# Remodelling an antibody interface with Jg15713

The target was the Jg15713 protein from Ditrysia, possibly a single domain of it. Its site spanned helices and loops, mixing positively charged and nonpolar side chains.

Target sequence: MESDAVETKQVADLAAISVQSRLLPFWRQVPRAWFVQFEAVVDPLKTSDDQKFRYVLQKLEPSDLQHVTDLLYDTPATDKYATIKRRPIKGGV

Starting antibody Fv: VH: EVQLQESGAELMKPGASVKISCKATGYTYKGDIAEWIKQRPGHSLEWIGEIFPYLGVTYYNEKVKGKVTFTADASSNTAYMQLSSLTSEDSAVYYCAREIGDSIYWGQGTTLTVSS VL: DIELTQSPATLSVTPGDSVSLSCRASQSVYSNLHWYQQKSHESPRLLIKYATTLESGIPSRFSGSGSGTDFTLSINSVETEDFGVYFCQQFDRYPFTFGGGTKLDIK

Computed backbone of the complex, before any changes:
């Protein structure tokens, strides 16, 4: 029973690594297109709101993270992904 | 300079099919989005849907399901919209708009006239 | 579907006047709203991105404000080249939708 639980965790970890390798770095100049390619990867896998939020954070550059630092310290209980997706990360140009 | 060229005006009979093209030039970015918009005389703009040519992903307005098909040729940077089973309600100007970088560029429009 | 209601339907002004055009969404679209100008027999032109950001090459007399459900396009000192129809478009969620337009006419 414990070997099954350990094996299940290892499979989930490998699946997460596989998904992450298919995701492109964030496109700060065209965020909408980036989120479409992101969702094309993660939505068929039924990825949870929390996991999508974590994937987005992993693909942001440090300079882009400054726009979402409050979400890192005081993360919403629900709708984490929708919240970060709507944040104006694209800058003012 | 980014330029969009749509295919020319079309005069079609009911029941026919037509394929409208939208070629983009003047940029080297891969993440663009092709939008298709319909404008009937005296009506506002109606979003038909979009295609991500690099990704091959499509989204359609539910109102046009079964009527419209999007394709793209990434090597020629051309997006296509095919309309099938044409009726007089399909008579309109069809715009392609390309979301390139942080801007949106519009084609000149393709006038489609469907008459018996 | 998110409905965008533009008002007024027609606005008649003299060049030099300043005007404000309203776009109201049936649900919050946050700042995911663009403004377009369409002159007779022309394709639309992007004016304002993400509710407030002026598109490159657009005169600074144009400005956008608002978020959520209430949006305003302002034109300070209208010029003769500004007459035409103005549309708002939301892109917060599918299907994307346009407002019915505001026609800006010469008085």
């Amino acid at each position: 029973m414990e070997s099954d639980a350990v094996e299940t965790k290892q499979v989930a970890d490998l699946a997460a690594i596989s998904v992450q390798s298919r995701l492109l770095p964030f496109w700060r100049q065209v965020p909408r297109a980036w989120f479409v390619q992101f969702e094309a990867v993660v939505d068929p896998l039924k990825t949870s709101d929390d996991q999508k939020f974590r994937y987005v954070l992993q693909k942001l550059e440090p300079s882009d993270l400054q726009h979402v630092t409050d979400l890192l310290y005081d993360t919403p209980a629900t709708d984490k992904y929708a919240t970060i997706k709507r944040r104006p990360i694209k800058g003012g140009v | 300079e980014v330029q969009l060229q749509e295919s020319g005006a079309e005069l079609m009979k009911p029941g026919a099919s037509v394929k409208i093209s939208c070629k983009a030039t003047g940029y080297t970015y891969k993440g663009d989005i092709a939008e298709w918009i319909k404008q009937r005389p005296g009506h506002s703009l109606e979003w038909i849907g979009e295609i991500f040519p690099y990704l091959g992903v499509t989204y359609y307005n539910e109102k046009v399901k079964g009527k419209v098909t999007f394709t793209a040729d990434a090597s020629s940077n051309t997006a296509y919209m095919q309309l099938s089973s044409l009726t007089s309600e399909d008579s309109a100007v069809y715009y392609c708009a390309r979301e390139i970088g942080d801007s949106i560029y519009w084609g000149q429009g393709t006038t489609l006239t469907v008459s018996s | 579907d998110i409905e965008l209601t533009q008002s007024p339907a027609t606005l008649s002004v003299t060049p030099g006047d300043s005007v404000s055009l309203s776009c109201r969404a049936s649900q919050s679209v946050y700042s995911n709203l663009h403004w377009y100008q369409q002159k007779s027999h022309e394709s639309p032109r992007l004016l304002i991105k993400y509710a407030t950001t002026l598109e490159s090459g657009i005169p600074s007399r144009f400005s956008g404000s608002g978020s959520g459900t209430d949006f305003t396009l302002s034109i300070n000192s209208v010029e003769t080249e500004d007459f035409g129809v103005y549309f708002c478009q939301q892109f917060d969620r599918y299907p994307f939708t346009f407002g019915g337009g505001t026609k800006l006419d010469i008085k």

All structures and outcomes were predicted by computation; none was measured. Numbering is sequential along each chain, and antibody residues are labelled heavy or light.

Initially, target Arg32 formed salt bridges with heavy Glu35, Glu50 and Glu99 and lay against light Phe96. The heavy CDR1 and CDR2 loops covered target Ala33, Val36 and Gln37, while light Tyr30 and Asp92 met target Arg86.

## Round 1

With heavy p.Glu35Gln and light p.Tyr30Asn, computed binding went down. No reliable pose emerged. Losing the charge that paired with target Arg32, or the ring against target Arg86, could have been responsible.

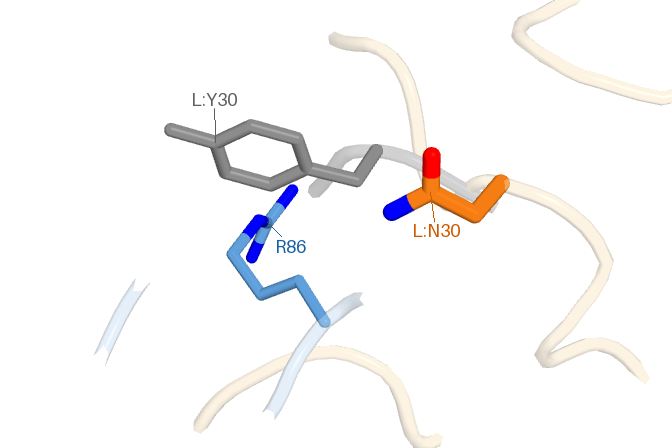
Light p.Tyr30Asn beside target Arg86, with the old side chain gray, the new one orange and the target blue. Each close-up shows one of several predicted models, with close polar atoms joined by dashes; the text follows the consensus of the predictions, so the two can differ.

## Round 2

Light p.Lys49Arg, p.Thr53Ser and p.Phe96Val ranked worse than the starting design. The variant could not be placed confidently. Of the replaced residues, only light Phe96 had steadily touched the target, so valine may have been too small to support target Arg32.

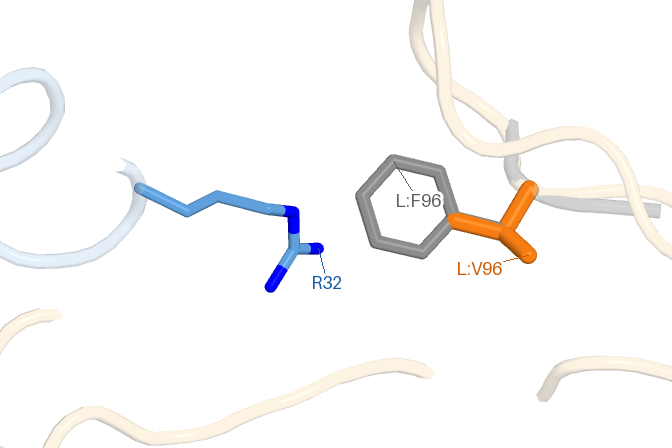
Light p.Phe96Val beside target Arg32.

## Round 3

Heavy p.Tyr29His and p.Ile33Leu were predicted to be advantageous, and this variant became the current lead. Heavy Ile33 had contacted target Ala33; leucine, branching farther from the backbone, also reached target Arg32 and Val36. Heavy His29 grazed target Val30, whereas tyrosine had made no lasting contact. Broader helix coverage plausibly helped, although neither CDR1 replacement was tested alone.

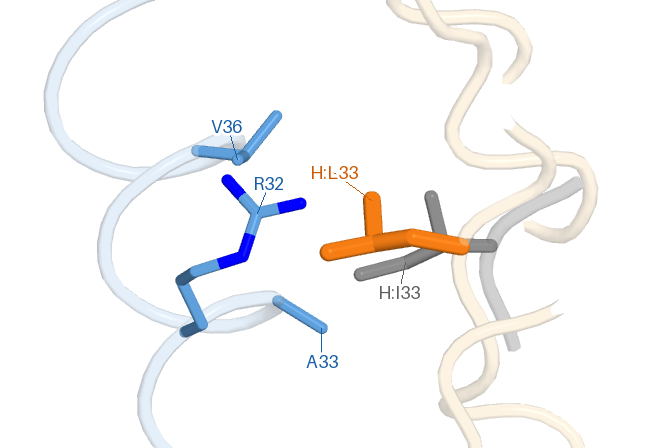
Heavy p.Ile33Leu with target Arg32, Ala33 and Val36.

## Round 4

Heavy p.Asp102Asn with light p.Asn32Arg and p.Tyr50Asp left computed binding about unchanged, and the current lead stayed. These positions had contributed little contact. Now heavy Asn102 hydrogen-bonded to the backbone of target Arg28 and Gln29, light Arg32 to that of target Lys85, and light Asp50 paired with target Lys90. Lost packing of heavy Val57 on target Ala40 and heavy Glu99 on target Arg32 may have offset the gains.

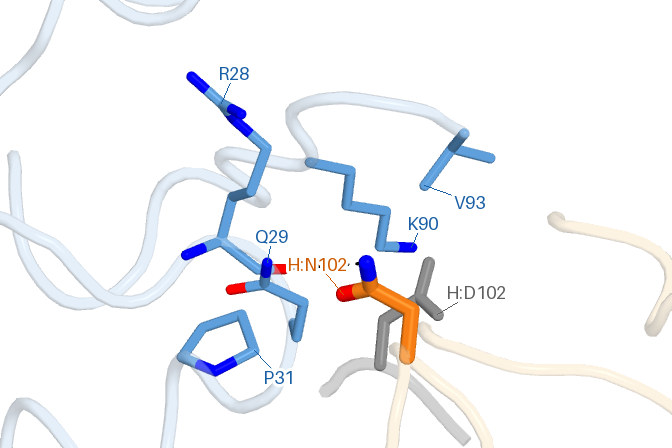
Heavy p.Asp102Asn near target Arg28, Gln29 and Lys90, with the old binder superimposed on the new pose.

## Round 5

Heavy p.Leu55Ile and p.Asp102Asn were predicted to be tolerated, without gain, and were not kept. Heavy Ile55 retained leucine's contact with target Gln37 and added Val36, while heavy Asn102 only brushed the target. Elsewhere, heavy-chain contacts with target Trp27 and the adjoining helix shifted, with gains and losses perhaps cancelling.

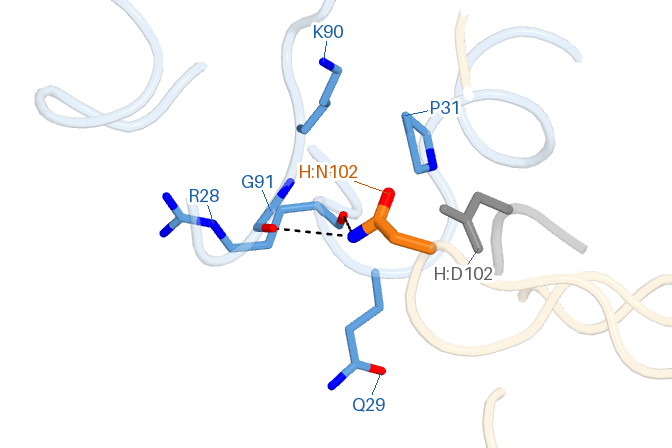
Heavy p.Asp102Asn near target Pro31, Lys90 and Gly91.

## Round 6

Heavy p.Gly31Met and p.Glu35Tyr with light p.Arg93Leu ranked level with the current lead, which was retained. Heavy Met31 rested on target Trp27 and Val30, and light Leu93 removed a positive charge near target Arg86. Heavy Tyr35 exchanged the salt bridge to target Arg32 for a hydrogen bond and packing, suggesting that this charge was dispensable in this combination.

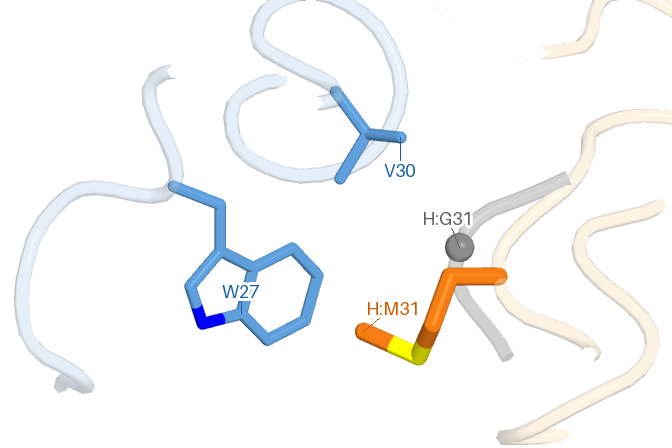
Heavy p.Gly31Met with target Trp27 and Val30.

## Round 7

Light p.Tyr30Ala, p.Asp92Thr and p.Phe96Trp were predicted to be severely damaging. No dependable complex was obtained. The first two removed the ring and negative charge that had met target Arg86, and the larger tryptophan may have crowded target Arg32.

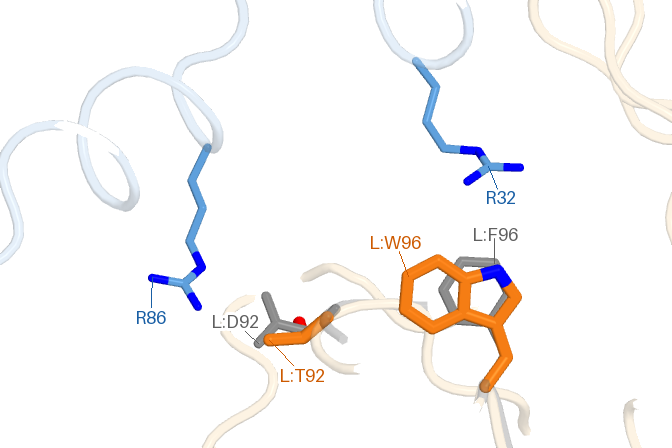
Light p.Asp92Thr and p.Phe96Trp near target Arg32 and Arg86, with the variant overlaid on the earlier pose.

## Round 8

Light p.Asn32Arg and p.Tyr50Asp made little difference to predicted binding and were set aside. Light Arg32 lay more fully against target Arg86 than asparagine had, but brought positive charge near it and target Lys85, possibly cancelling the benefit. Light Asp50, like the tyrosine before it, found no steady partner.

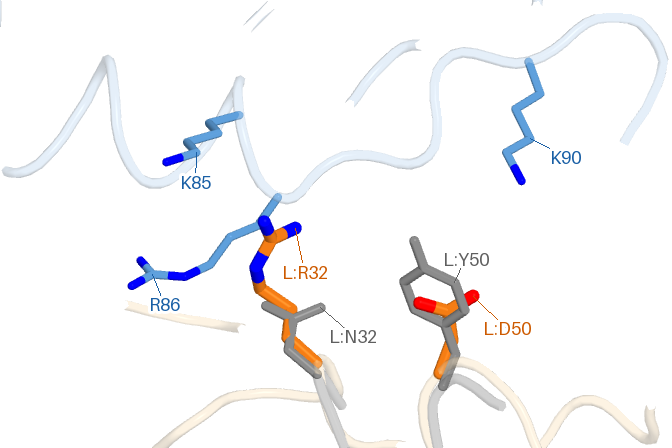
Light p.Asn32Arg and p.Tyr50Asp with target Lys85, Arg86 and Lys90.

## Round 9

Heavy p.His29Asp and p.Glu99Gln gave a poorer predicted binder. Its pose was uncertain. Heavy His29 had only skimmed target Val30, whereas heavy Glu99 had formed a salt bridge with target Arg32, making the loss of that charge the likelier cause.

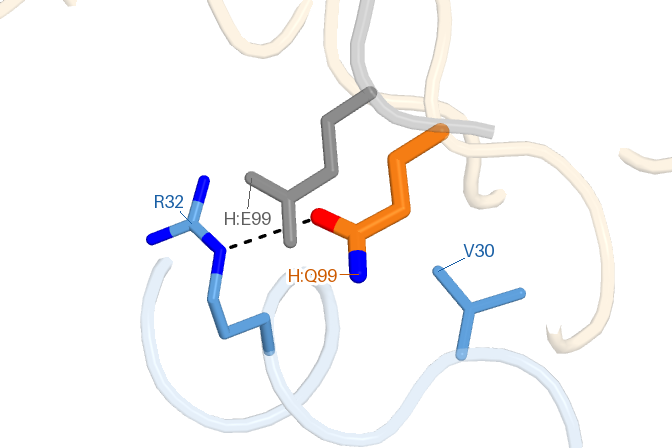
Heavy p.Glu99Gln beside target Val30 and Arg32.

## Round 10

With heavy p.Leu55Ile and p.Gly101Phe, computed binding went up sharply, and both were carried forward. Heavy Leu55 had touched target Gln37; isoleucine also reached Trp27 and Val36, nonpolar partners suited to its branched side chain. Where glycine had made glancing contact, heavy Phe101 lay against target Gln29 and shared a backbone hydrogen bond with it.

Heavy His29 and Lys30 also settled on target Trp27, and heavy Ile100 on target Val30, although heavy Leu33 lost its helix packing. Since isoleucine had appeared without gain in round 5, phenylalanine or the pairing probably mattered.

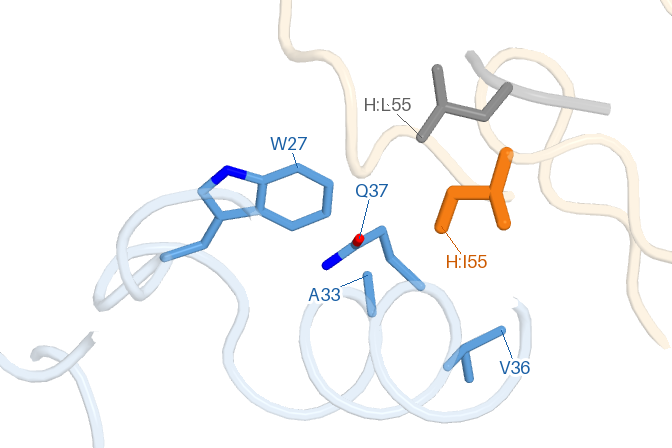
Heavy p.Leu55Ile with target Trp27, Ala33, Val36 and Gln37.

## Round 11

Heavy p.Glu99Gln with light p.Tyr30Trp ranked far worse than the new lead. No convincing pose was found. As in round 9, glutamine could not preserve the salt bridge to target Arg32, although the larger ring near target Arg86 may also have hurt.

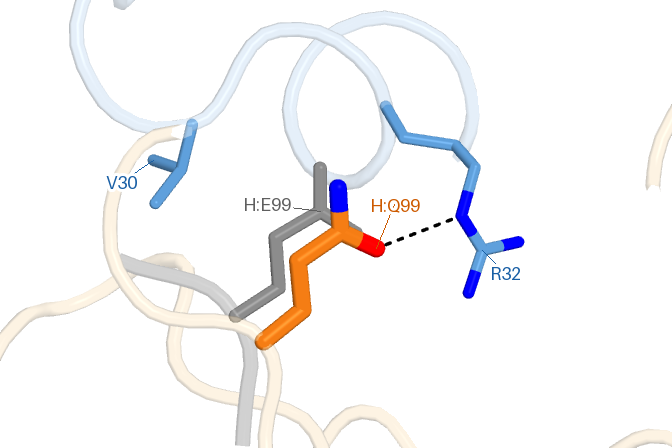
Heavy p.Glu99Gln near target Val30 and Arg32.

## Round 12

Heavy p.Ile55Pro and light p.Asn32Tyr produced a much poorer predicted binder. Proline kept contact with target Gln37 but lost Trp27 and Val36, and heavy Ile100 left target Val30. Light Tyr32 gained packing and a hydrogen bond to the backbone of target Arg86, and heavy Tyr54 reached target Leu24 and Trp27, but these additions apparently could not compensate.

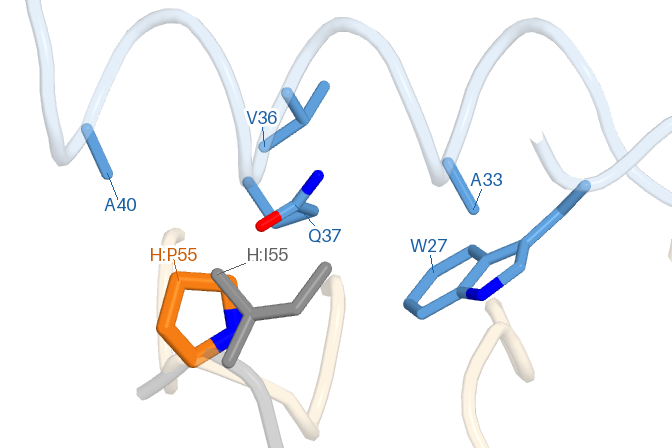
Heavy p.Ile55Pro with target Trp27, Val36 and Gln37.

## Round 13

Heavy p.Ile100Asp with light p.Asn32Lys and p.Tyr50Arg sent computed binding steeply down. The complex was poorly defined. Aspartate put a charge where isoleucine had covered nonpolar target Val30, while the new light-chain charges may have repelled target Arg86 and Lys90.

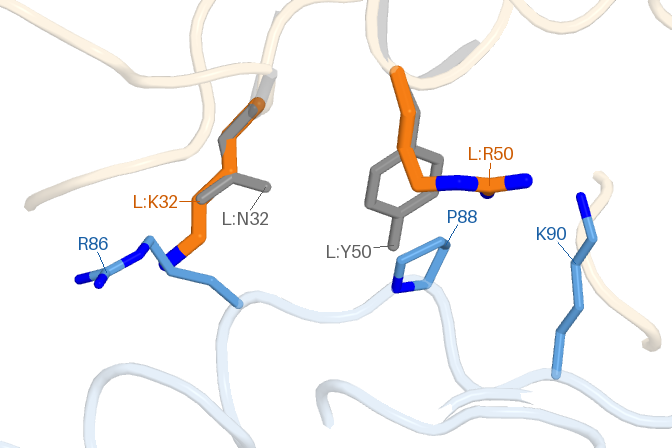
Light p.Tyr50Arg and p.Asn32Lys near target Arg86, Pro88 and Lys90.

## Round 14

Heavy p.Leu33Ile, p.Ile55Tyr and p.Phe101Gly were predicted to be highly damaging. The antibody had no trustworthy placement. Glycine removed the ring at the position facing target Gln29, and tyrosine may have been too bulky for isoleucine's place among target Trp27, Val36 and Gln37.

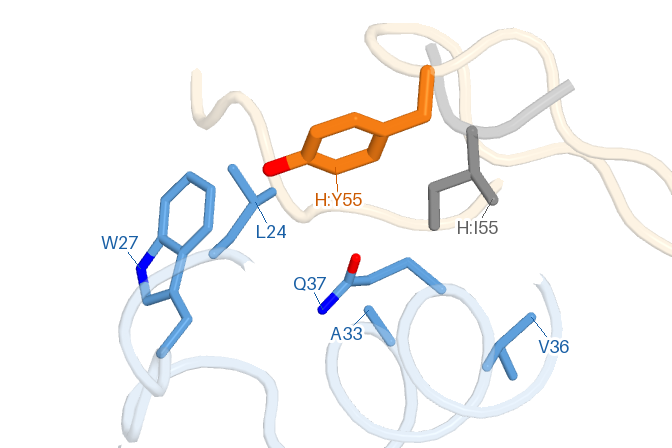
Heavy p.Ile55Tyr with target Trp27, Val36 and Gln37.

## Round 15

Heavy p.His29Tyr and p.Ile55Thr ranked far worse. Both former residues had rested on target Trp27, and neither replacement kept a steady contact. Heavy Lys30 and Ile100 also lost their packing. Heavy Leu33 regained its helix contacts, suggesting that these could not substitute for coverage around target Trp27.

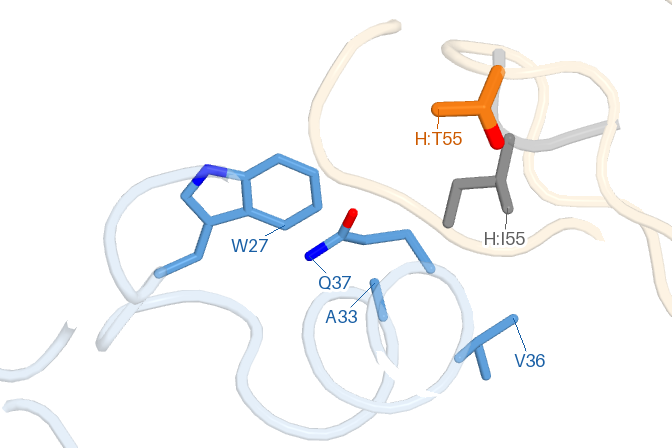
Heavy p.Ile55Thr with target Trp27, Val36 and Gln37.

## Round 16

After heavy p.Glu35Trp and light p.Tyr50Gln, computed binding went down greatly. The pose changed, and the salt bridge from heavy position 35 to target Arg32 gave way to a faint touch. Light position 50 had no steady contact before or after. Tryptophan was perhaps too large for a space that had accepted tyrosine.

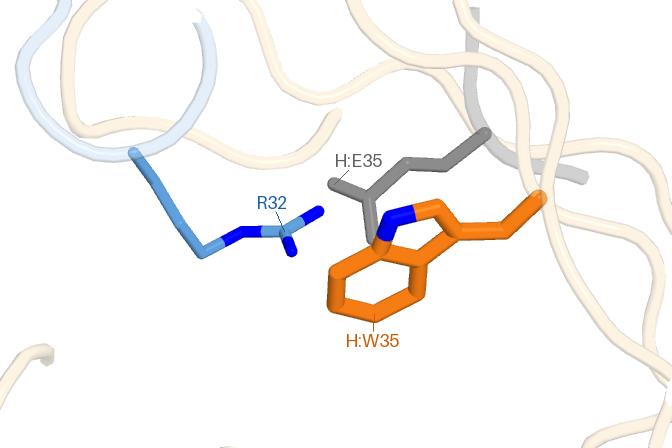
Heavy p.Glu35Trp beside target Arg32.

## Round 17

Heavy p.Asp102Asn with light p.Asn32Arg and p.Tyr50Asp gave a better predicted binder, which became the current lead. Heavy Asn102 kept the backbone hydrogen bond with target Gln29, added one to the Arg28 backbone, and packed against target Lys90 instead of Gly91. Light Arg32 bonded to the backbone of target Lys85 and lay along Arg86 despite their like charges. Light Asp50, replacing an unengaged tyrosine, touched target Pro88 and formed a salt bridge with Lys90.

The same replacements had been neutral in round 4. Their value therefore seemed to depend on heavy Ile55, Phe101 or both.

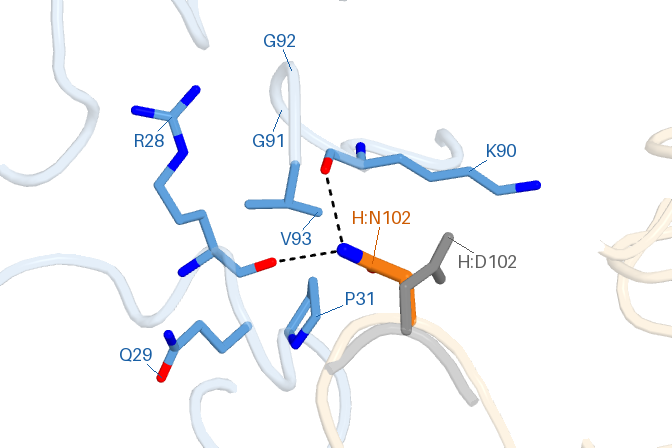
Heavy p.Asp102Asn with target Arg28, Gln29, Lys90 and Gly91.

## Round 18

Heavy p.Glu99Trp and light p.Asp50Met were predicted to be strongly damaging. No pose could be assigned with confidence. Each exchanged an acid for a larger nonpolar side chain, and losing the salt bridges to target Arg32 and Lys90 plausibly explained the decline.

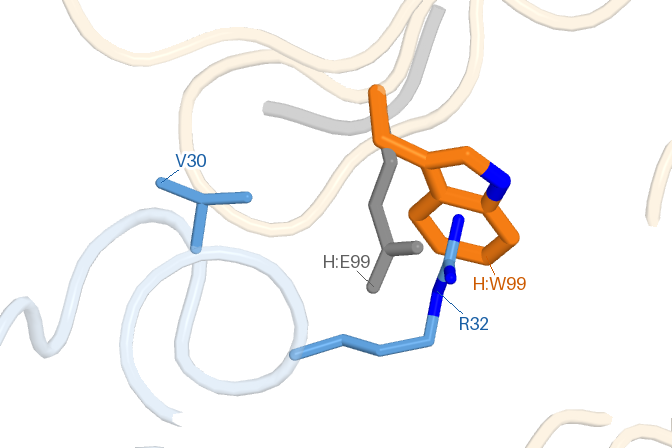
Heavy p.Glu99Trp near target Val30 and Arg32, with the variant overlaid on the earlier pose.

## The resulting design

The best design came from round 17 and ranked far better than the start, with a moderately confident predicted interface. It carried heavy p.Tyr29His, p.Ile33Leu, p.Leu55Ile, p.Gly101Phe and p.Asp102Asn, plus light p.Asn32Arg and p.Tyr50Asp.

Final sequence: VH: EVQLQESGAELMKPGASVKISCKATGYTHKGDLAEWIKQRPGHSLEWIGEIFPYIGVTYYNEKVKGKVTFTADASSNTAYMQLSSLTSEDSAVYYCAREIFNSIYWGQGTTLTVSS VL: DIELTQSPATLSVTPGDSVSLSCRASQSVYSRLHWYQQKSHESPRLLIKDATTLESGIPSRFSGSGSGTDFTLSINSVETEDFGVYFCQQFDRYPFTFGGGTKLDIK

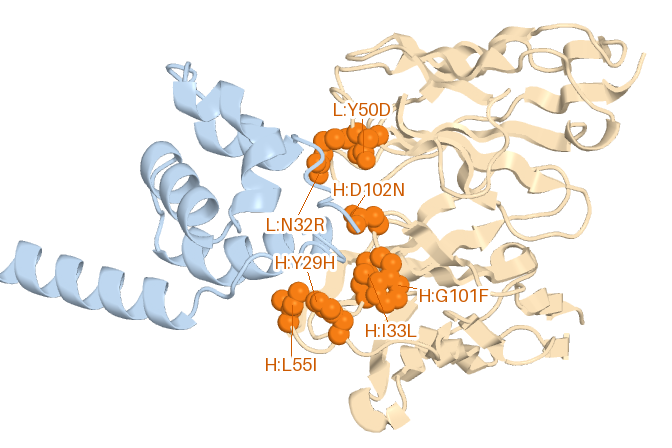
The final complex, with the target pale blue, the antibody pale orange and side chains differing from the start as orange spheres.

## What the predictions favored

Around target Arg32, the predictions favored acidic heavy Glu35, Glu50 and Glu99 beside aromatic light Phe96. Around target Trp27, Gln29, Val30 and Val36, they favored close packing from heavy His29, Ile55, Ile100 and Phe101. With that packing present, polar heavy Asn102, long, hydrogen-bonding light Arg32 and acidic light Asp50 helped as a group, while light Tyr30 and Asp92 supplied a ring and a countercharge for target Arg86.

Because replacements always came together, individual blame remained an inference. The predictions argued against removing the acid at heavy 99, introducing tryptophan at heavy 35 or aspartate at heavy 100, placing proline, threonine or tyrosine at heavy 55, and stripping away the light-chain partners of either target arginine.